Our target is an archaeal protein, ribonuclease P protein component 2, or possibly one domain of it: MKNLLPSLRESNRYVAFELISNNKIDSKEVEKGLEKEILGFFGALELAKSSFKLINFKKDKGIIKVNRKYLSKLKAALTLTNNINNKKIMIKSLATSGILKKAKSRL

Our binder is a nanobody, numbered straight along its chain, and it starts out like this: QVQLVESGGGLVQAGGSLRLSCAASGFTISNADMHWYRQAPGKEREWVAAISSSGDRIHYADSVKGRFTISRDNAKNTVYLQMNSLKPEDTAVYYCNVLEKVGYRVVAEYWGQGTQVTVSA

Backbone model:
Amino acid sequence: MKNLLPSLRESNRYVAFELISNNKIDSKEVEKGLEKEILGFFGALELAKSSFKLINFKKDKGIIKVNRKYLSKLKAALTLTNNINNKKIMIKSLATSGILKKAKSRL
Amino acid sequence: QVQLVESGGGLVQAGGSLRLSCAASGFTISNADMHWYRQAPGKEREWVAAISSSGDRIHYADSVKGRFTISRDNAKNTVYLQMNSLKPEDTAVYYCNVLEKVGYRVVAEYWGQGTQVTVSA
Repeated sequence: MKNLLPSLRESNRYVAFELISNNKIDSKEVEKGLEKEILGFFGALELAKSSFKLINFKKDKGIIKVNRKYLSKLKAALTLTNNINNKKIMIKSLATSGILKKAKSRL
Repeated sequence: QVQLVESGGGLVQAGGSLRLSCAASGFTISNADMHWYRQAPGKEREWVAAISSSGDRIHYADSVKGRFTISRDNAKNTVYLQMNSLKPEDTAVYYCNVLEKVGYRVVAEYWGQGTQVTVSA
């Protein structure tokens, strides 16, 4: 029986976020649009290295997972994203945590 | 042919200031988000700052927030990084970067050759 090293358990970061828009946008449209915007900000290679994953999106809130080395770049991508499918939006970061359950508690 | 050329690096004492420039040619920056990165000796390249095409959205890495200011001058096709209160850990080669997009698709990625910043204790 082997415990994971602490650094392996803390390599990921979870960002809880809220999408703010003047218009209602379908949740599937937001998921696909957000993934396209993140890909467009990172590029394919950097996105693959980041372990990016959109985990839990409903009611205009969700959680994004990345490894910790890419947290700052992810926050920049969220801040600079201003539209999805030509609809103006803003993404507000609610919390960042190394633990998924803690990030979920801040939704 | 797209080129990004960084300038303004040099040797400075801790607490000092430098202003970096990134001049673009063959590409009009007014429609693109622009980025600064840095790479210290023996370390992975790290993202430093970004500014949106309109200039109204700006974000910094936590390590430089409050000390560095990114700005753009679309008429000169140039992006700047004002670096104040410099620390020895800011020593790195600084690069500017842009992703060229058609719609959502990234069609090219451009990097400058970099400019050396050295901060002595």

The site we'll be looking at is largely helical. It takes in most of the target's stretch from K36 to E46, and a second stretch from K69 to N82 that includes A76, T79 and L80. Every structure and outcome here is computed, and none comes from an experiment. At each step we mutate the best design so far, which I'll call the template, and compare the result with it. The starting nanobody has no reliable modelled position on the target.

We begin in CDR2 with R57S, trading a long, positive side chain for a short, neutral one. With no settled pose, we can't say what the arginine touches. Predicted binding is reduced. The mutant doesn't settle either, so no contacts explain the loss, and we keep the arginine.

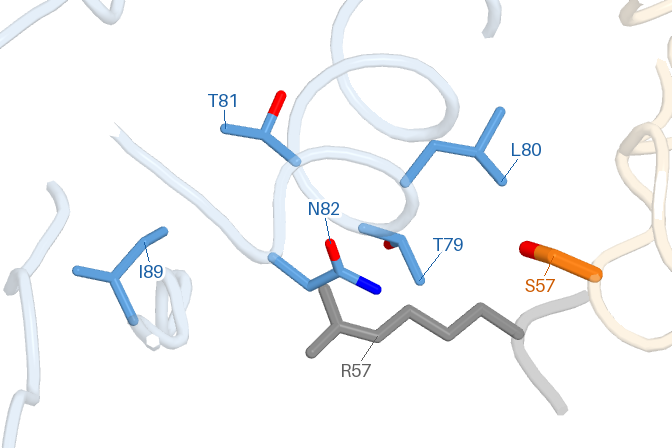
R57S near target T79, L80, T81 and N82, with the old side chain in gray, the new one in orange and the target's residues in blue. In every panel, a dashed line is a polar contact in that particular model; the text counts only contacts that most of the models share.

Next is A50S, also in CDR2, which adds a hydroxyl to an alanine whose partners are still unknown. The mutation is predicted to be neutral. The placement remains uncertain, giving us nothing structural to interpret, and the template stands.

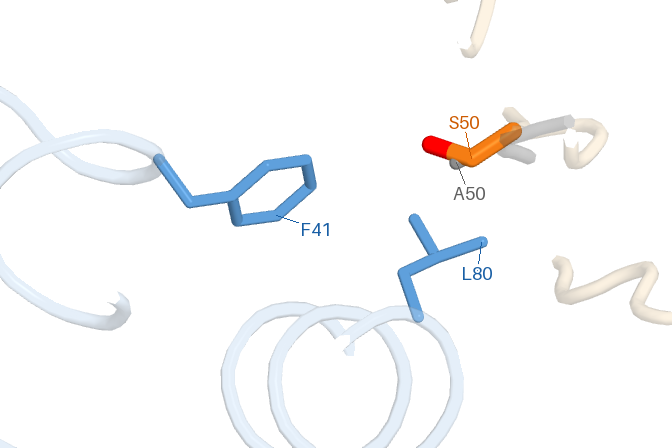
A50S with target F41 and L80.

Now to CDR3, where L99I moves a branch of the side chain closer to the backbone. The leucine has no contacts we can trust. This is expected to help, and for the first time the nanobody takes up a definite position, with I99 against target F42 and G43. Glycine leaves the target's backbone exposed, and isoleucine's shape may fit that shallow surface better. I99 goes into the template.

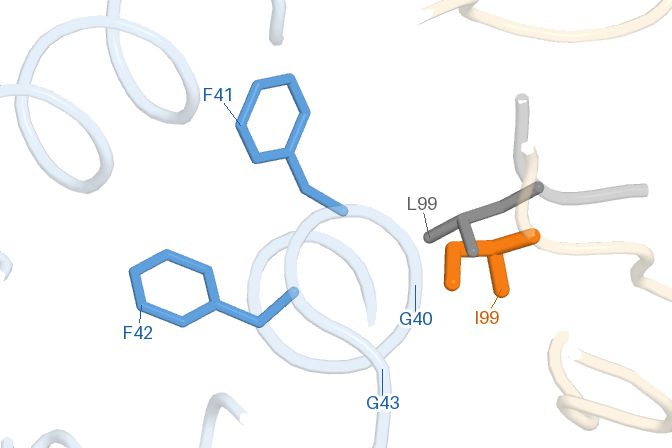
L99I beside target G40, F41, F42 and G43.

Further along CDR3 we try Y104D. The tyrosine rests on target K36 and hydrogen bonds to target N85, including its backbone. Predicted binding is essentially unchanged. The aspartate stays against K36 and forms a salt bridge with it, but the N85 bonds go, as do contacts from binder R57, H59 and K101. Gains and losses may simply cancel, and we stay with tyrosine.

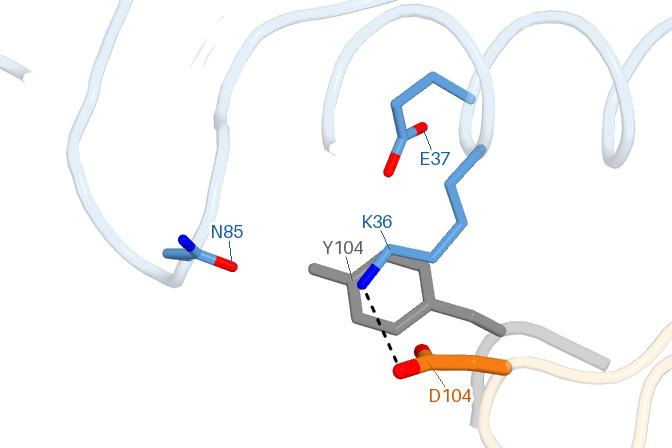
Y104D with target K36, E37 and N85.

Here is a pair in CDR2, S52R and R57P. The serine only grazes target L80, while the arginine lies against target L80 and N82 and hydrogen bonds to the L80 backbone. The modelled interaction comes out about as strong as before. P57 hardly reaches L80, and binder H59 loses target K75, but R52 now packs against target F41 and L80 and takes over the backbone bond. One arginine seems to stand in for the other. Neither mutation is carried forward.

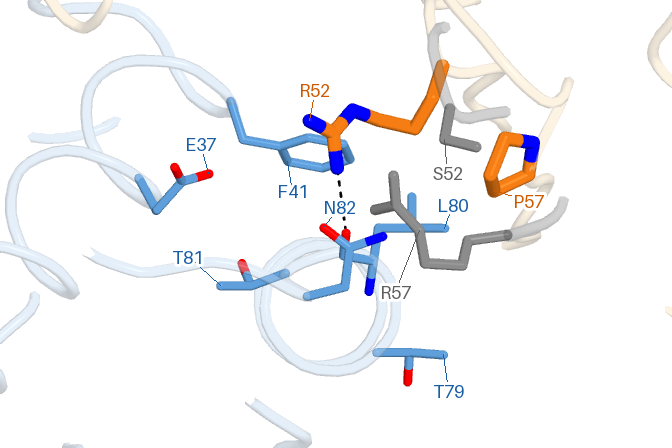
S52R and R57P around target F41, T79, L80 and N82.

Back in CDR3, K101R exchanges one positive residue for another, at a spot where the lysine sits against target G40. The modelled interaction gets stronger. The arginine keeps that contact and adds a salt bridge to target E37, probably because its longer reach and broad guanidinium group suit the glutamate. We adopt it.

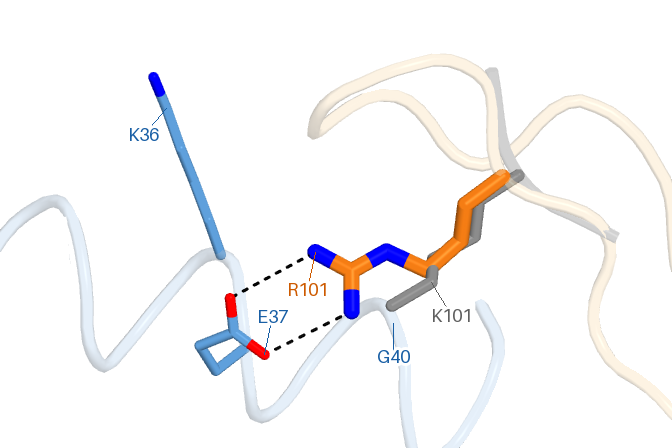
K101R near target K36, E37 and G40.

The next mutation, I58T, puts a smaller, polar residue in CDR2, where the isoleucine just brushes target L80. Predicted binding is improved. Threonine makes only glancing contact with target T79 and L80, which doesn't really account for the gain. T58 joins the template.

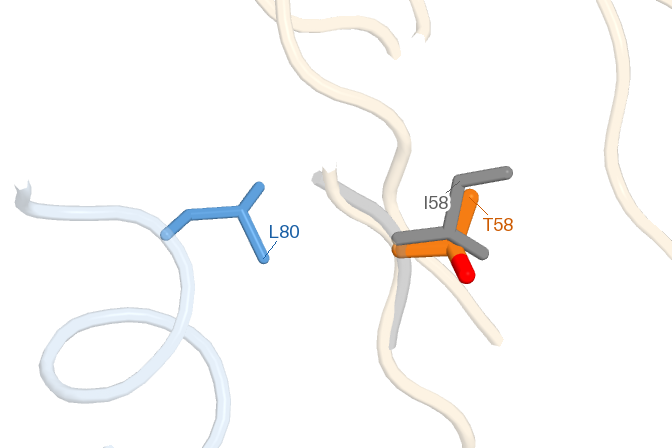
I58T next to target L80.

In CDR1, D33G removes a side chain that lightly touches target F41 and L80. This is expected to hurt. The glycine has no lasting contact with the target, so perhaps even that light touch is useful, or perhaps glycine makes the loop too flexible. The template keeps its aspartate.

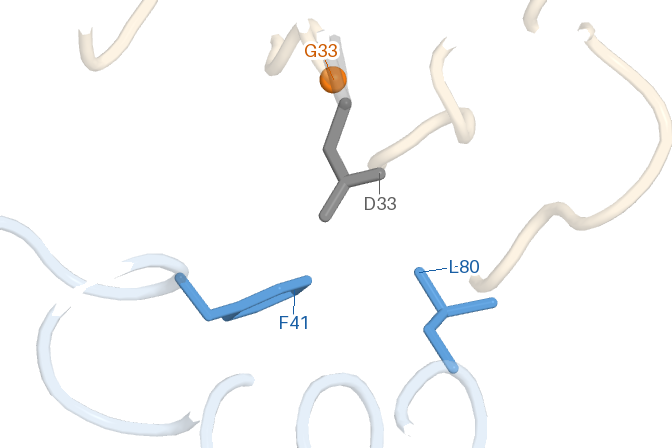
D33G with target F41 and L80.

We return to CDR2 for S52D with R57G. In the current template, both old residues lie against target L80. The pair is predicted to be strongly deleterious. D52 still meets L80 while G57 scarcely does, and new contacts from binder Y37 to target E46 and from binder H59 to L80 don't rescue it. We can't divide the blame, but this time the loop loses its arginine and gains an acid, which may be the trouble. We discard both.

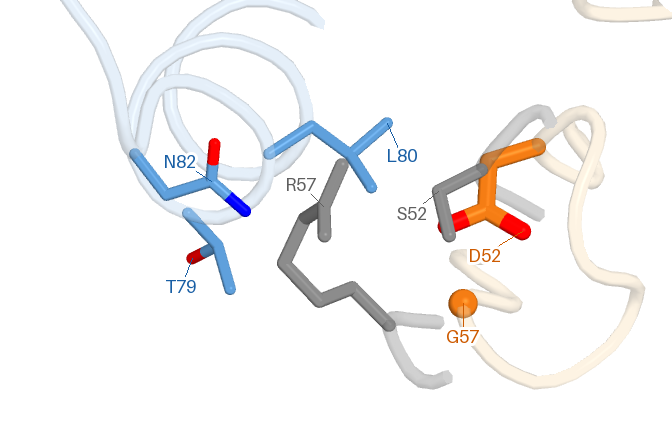
S52D and R57G near target T79, L80 and N82.

What about T58F, a large aromatic ring in place of the threonine that skims target T79 and L80? It makes no real difference to predicted binding. Phenylalanine skims the same residues, suggesting that this side chain lies mostly outside the interface. Since such different residues do about equally well, size or polarity alone won't explain the earlier gain over isoleucine. Threonine stays.

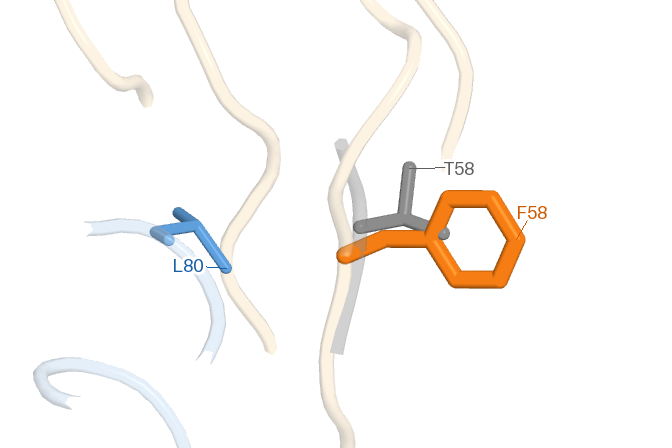
T58F beside target L80.

With R57E we reverse the charge of the residue lying against target L80. The modelled interaction gets much weaker. Glutamate still packs on L80, and binder Y37, H59 and E109 even pick up contacts, so the likely problem is charge. L80 ends a helix, where exposed backbone carbonyls favor a positive hydrogen bond donor. That reading fits the whole series: losing the arginine is costly except when another appears at binder position 52, and costliest when an acid comes in. R57 remains.

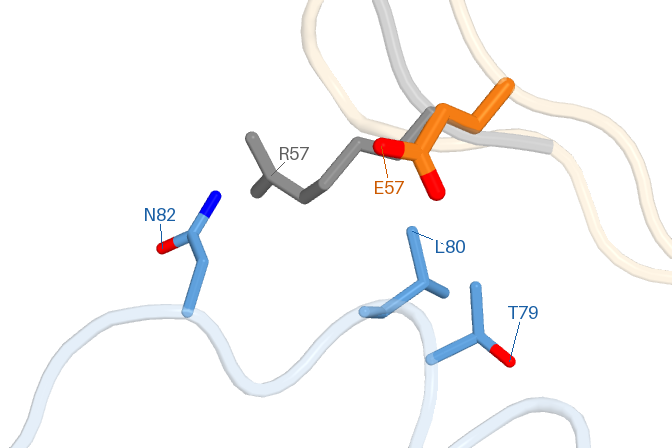
R57E with target T79, L80 and N82.

Now D33N, in CDR1, swaps an acid for its neutral amide at the fringe of target F41 and L80. The mutation is predicted to be beneficial. The asparagine touches the same residues just as lightly, so the contacts don't tell us why. Plausibly it sheds a charge that sits poorly beside hydrophobic groups while keeping the side chain that glycine lacked. We carry N33 forward.

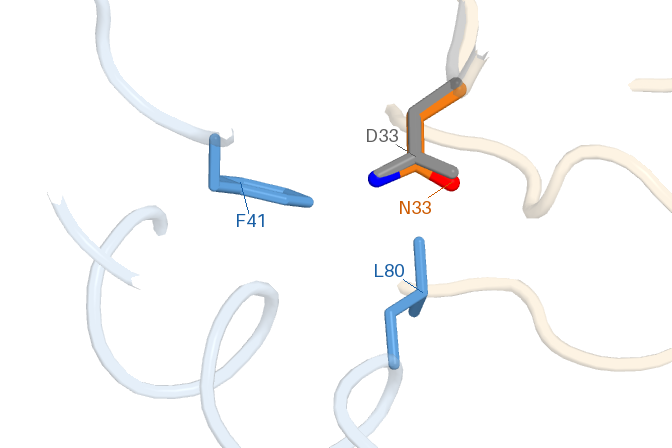
D33N near target F41 and L80.

Then come H59Y in CDR2 and Y104A in CDR3, together. The histidine packs against target K75 and A76, and the tyrosine against target K36 and E37, with its hydrogen bonds to target N85. Predicted binding improves. Y59 keeps the histidine's partners and extends to target T79, while A104 retains only K36. Better coverage of the helix could be the reason, but the mutations arrive together, so neither can claim the credit. Both enter the template.

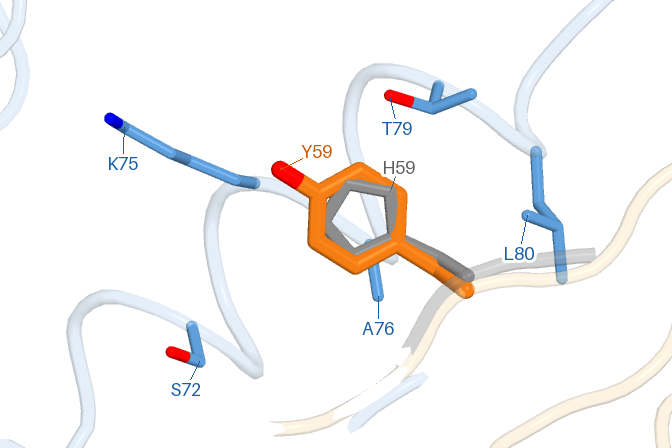
H59Y along target S72, K75, A76, T79 and L80.

In CDR2, A50Y puts a big ring where a methyl group now meets target F41. This is expected to hurt a great deal. The tyrosine reaches both F41 and target L80, but its neighbors are disturbed: binder S52 loses L80, R57 loses target N82, and Y59 shifts from target K75 toward L80. The space probably takes only a small residue, consistent with serine being neutral earlier. We keep alanine.

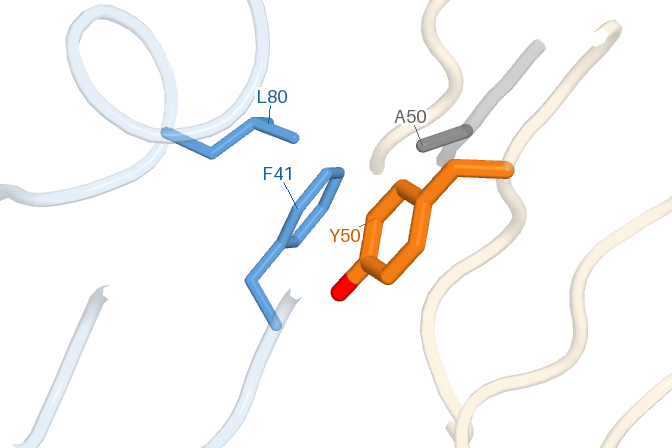
A50Y with target F41 and L80.

Next, H35T shortens a CDR1 residue that packs against target F41 and hydrogen bonds to its backbone. Predicted binding is sharply reduced. The nanobody no longer has a dependable pose, so there are no new contacts to inspect. Threonine is presumably too short to do the histidine's jobs, and the histidine stays.

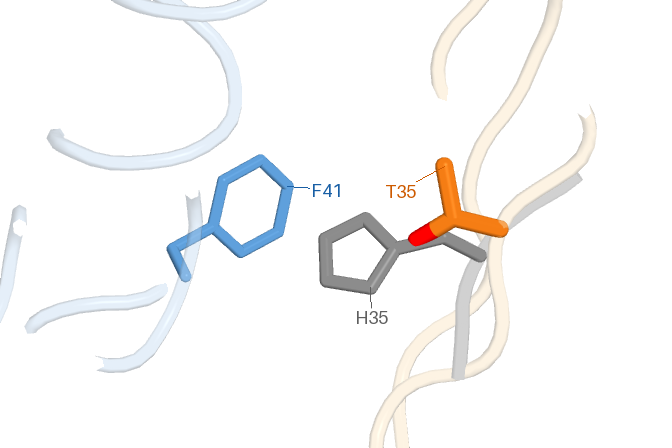
H35T beside target F41.

Toward the end of CDR3 we have E109S. The glutamate lies against target G43 and hydrogen bonds to the backbone of target A44. The modelled interaction is about the same. Serine makes no persistent contact, which suggests that the glutamate's bond adds little, perhaps because water can replace it. The template is left as it is.

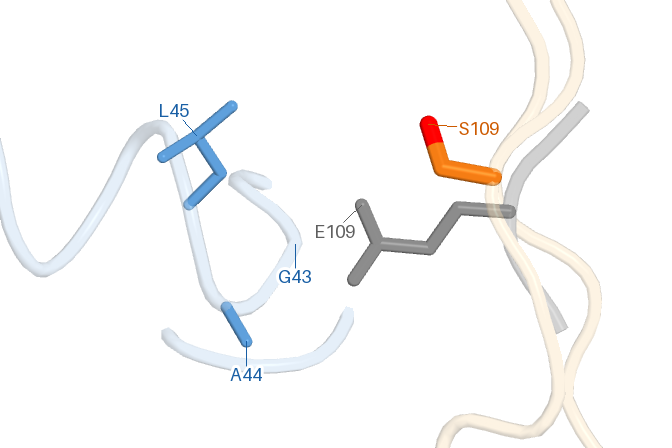
E109S near target G43, A44 and L45.

With Y59T we remove the CDR2 ring that spans target K75, A76 and T79. The mutation is predicted to be deleterious. Threonine holds A76 and meets target L80, but gives up K75 and T79. Elsewhere, binder R57 bonds to the T79 backbone, and binder Y37 and E109 gain packing contacts, without making up the difference. A short side chain apparently covers too little of this helix, and we retain tyrosine.

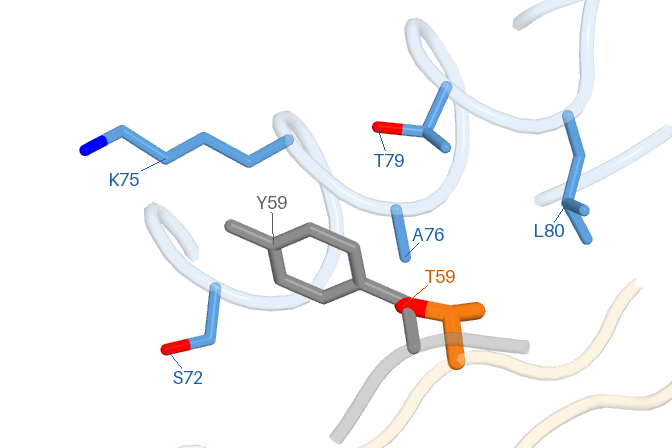
Y59T with target K75, A76, T79 and L80.

Now N33D and Y59H restore two starting residues at once. The asparagine just touches target F41, and the tyrosine covers target K75, A76 and T79. The modelled interaction gets weaker. D33 brushes F41 and target L80, while H59 falls short of T79. We already know that predictions prefer asparagine at 33, so this step can't tell us how much the histidine costs. We keep neither mutation.

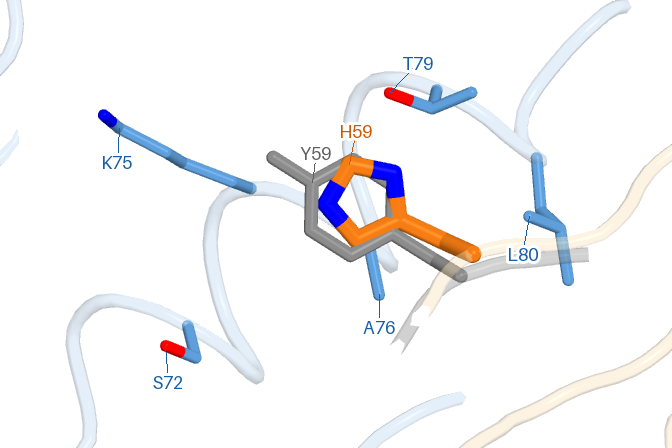
Y59H along target K75, A76, T79 and L80.

Y59W offers a larger ring system in place of the tyrosine on target K75, A76 and T79. Predicted binding drops steeply. No trustworthy pose survives, so we can only infer that tryptophan is too bulky or wrongly shaped for this spot. Tyrosine stays.

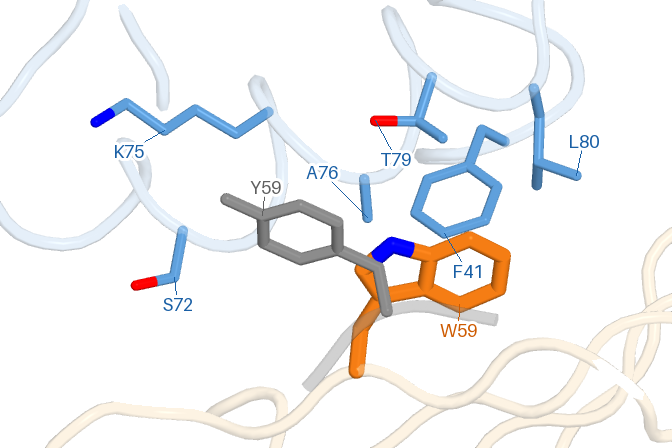
Y59W among target F41, S72, K75, A76, T79 and L80.

That leaves us with the best design overall, carrying D33N, I58T, H59Y, L99I, K101R and Y104A. It has a well-defined modelled interface, and its predicted binding is far better than that of the starting nanobody. Here is its sequence: QVQLVESGGGLVQAGGSLRLSCAASGFTISNANMHWYRQAPGKEREWVAAISSSGDRTYYADSVKGRFTISRDNAKNTVYLQMNSLKPEDTAVYYCNVIERVGARVVAEYWGQGTQVTVSA

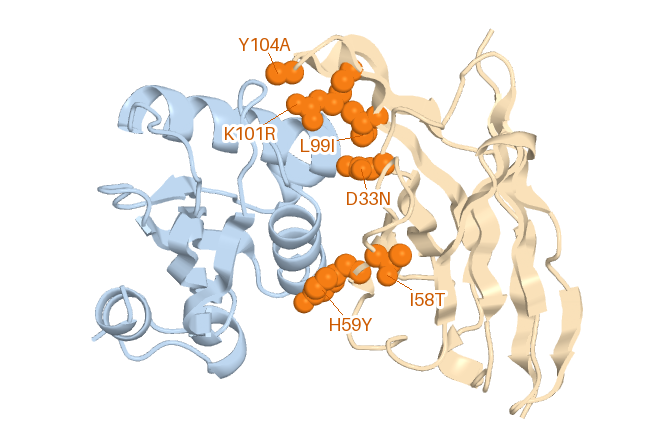
The whole final complex, with the target in pale blue, the binder in pale orange and the side chains that differ from the start as orange spheres.

So what does this target want? Around target F41, the predictions favor a histidine at binder position 35 to pack and bond to the backbone, a small residue at 50, and a neutral amide at 33. From CDR3, they favor isoleucine at 99 against target F42 and G43, and arginine at 101 to pair with target E37. Along the other helix, they favor tyrosine at binder position 59 across target K75, A76 and T79, and an arginine in CDR2, here at 57, to meet the backbone of target L80.

Binder W47 also packs against target S72, K73 and A76, binder Y37 meets target E46 and K73, and binder V106 rests on target L39, though we haven't varied any of them. Binder positions 104 and 109 look more forgiving, and 58 accepts threonine or phenylalanine. What the predictions disfavor is negative charge in CDR2 near target L80, a bulky ring at 50, threonine at 35, glycine at 33, and anything as short as threonine or as large as tryptophan at 59.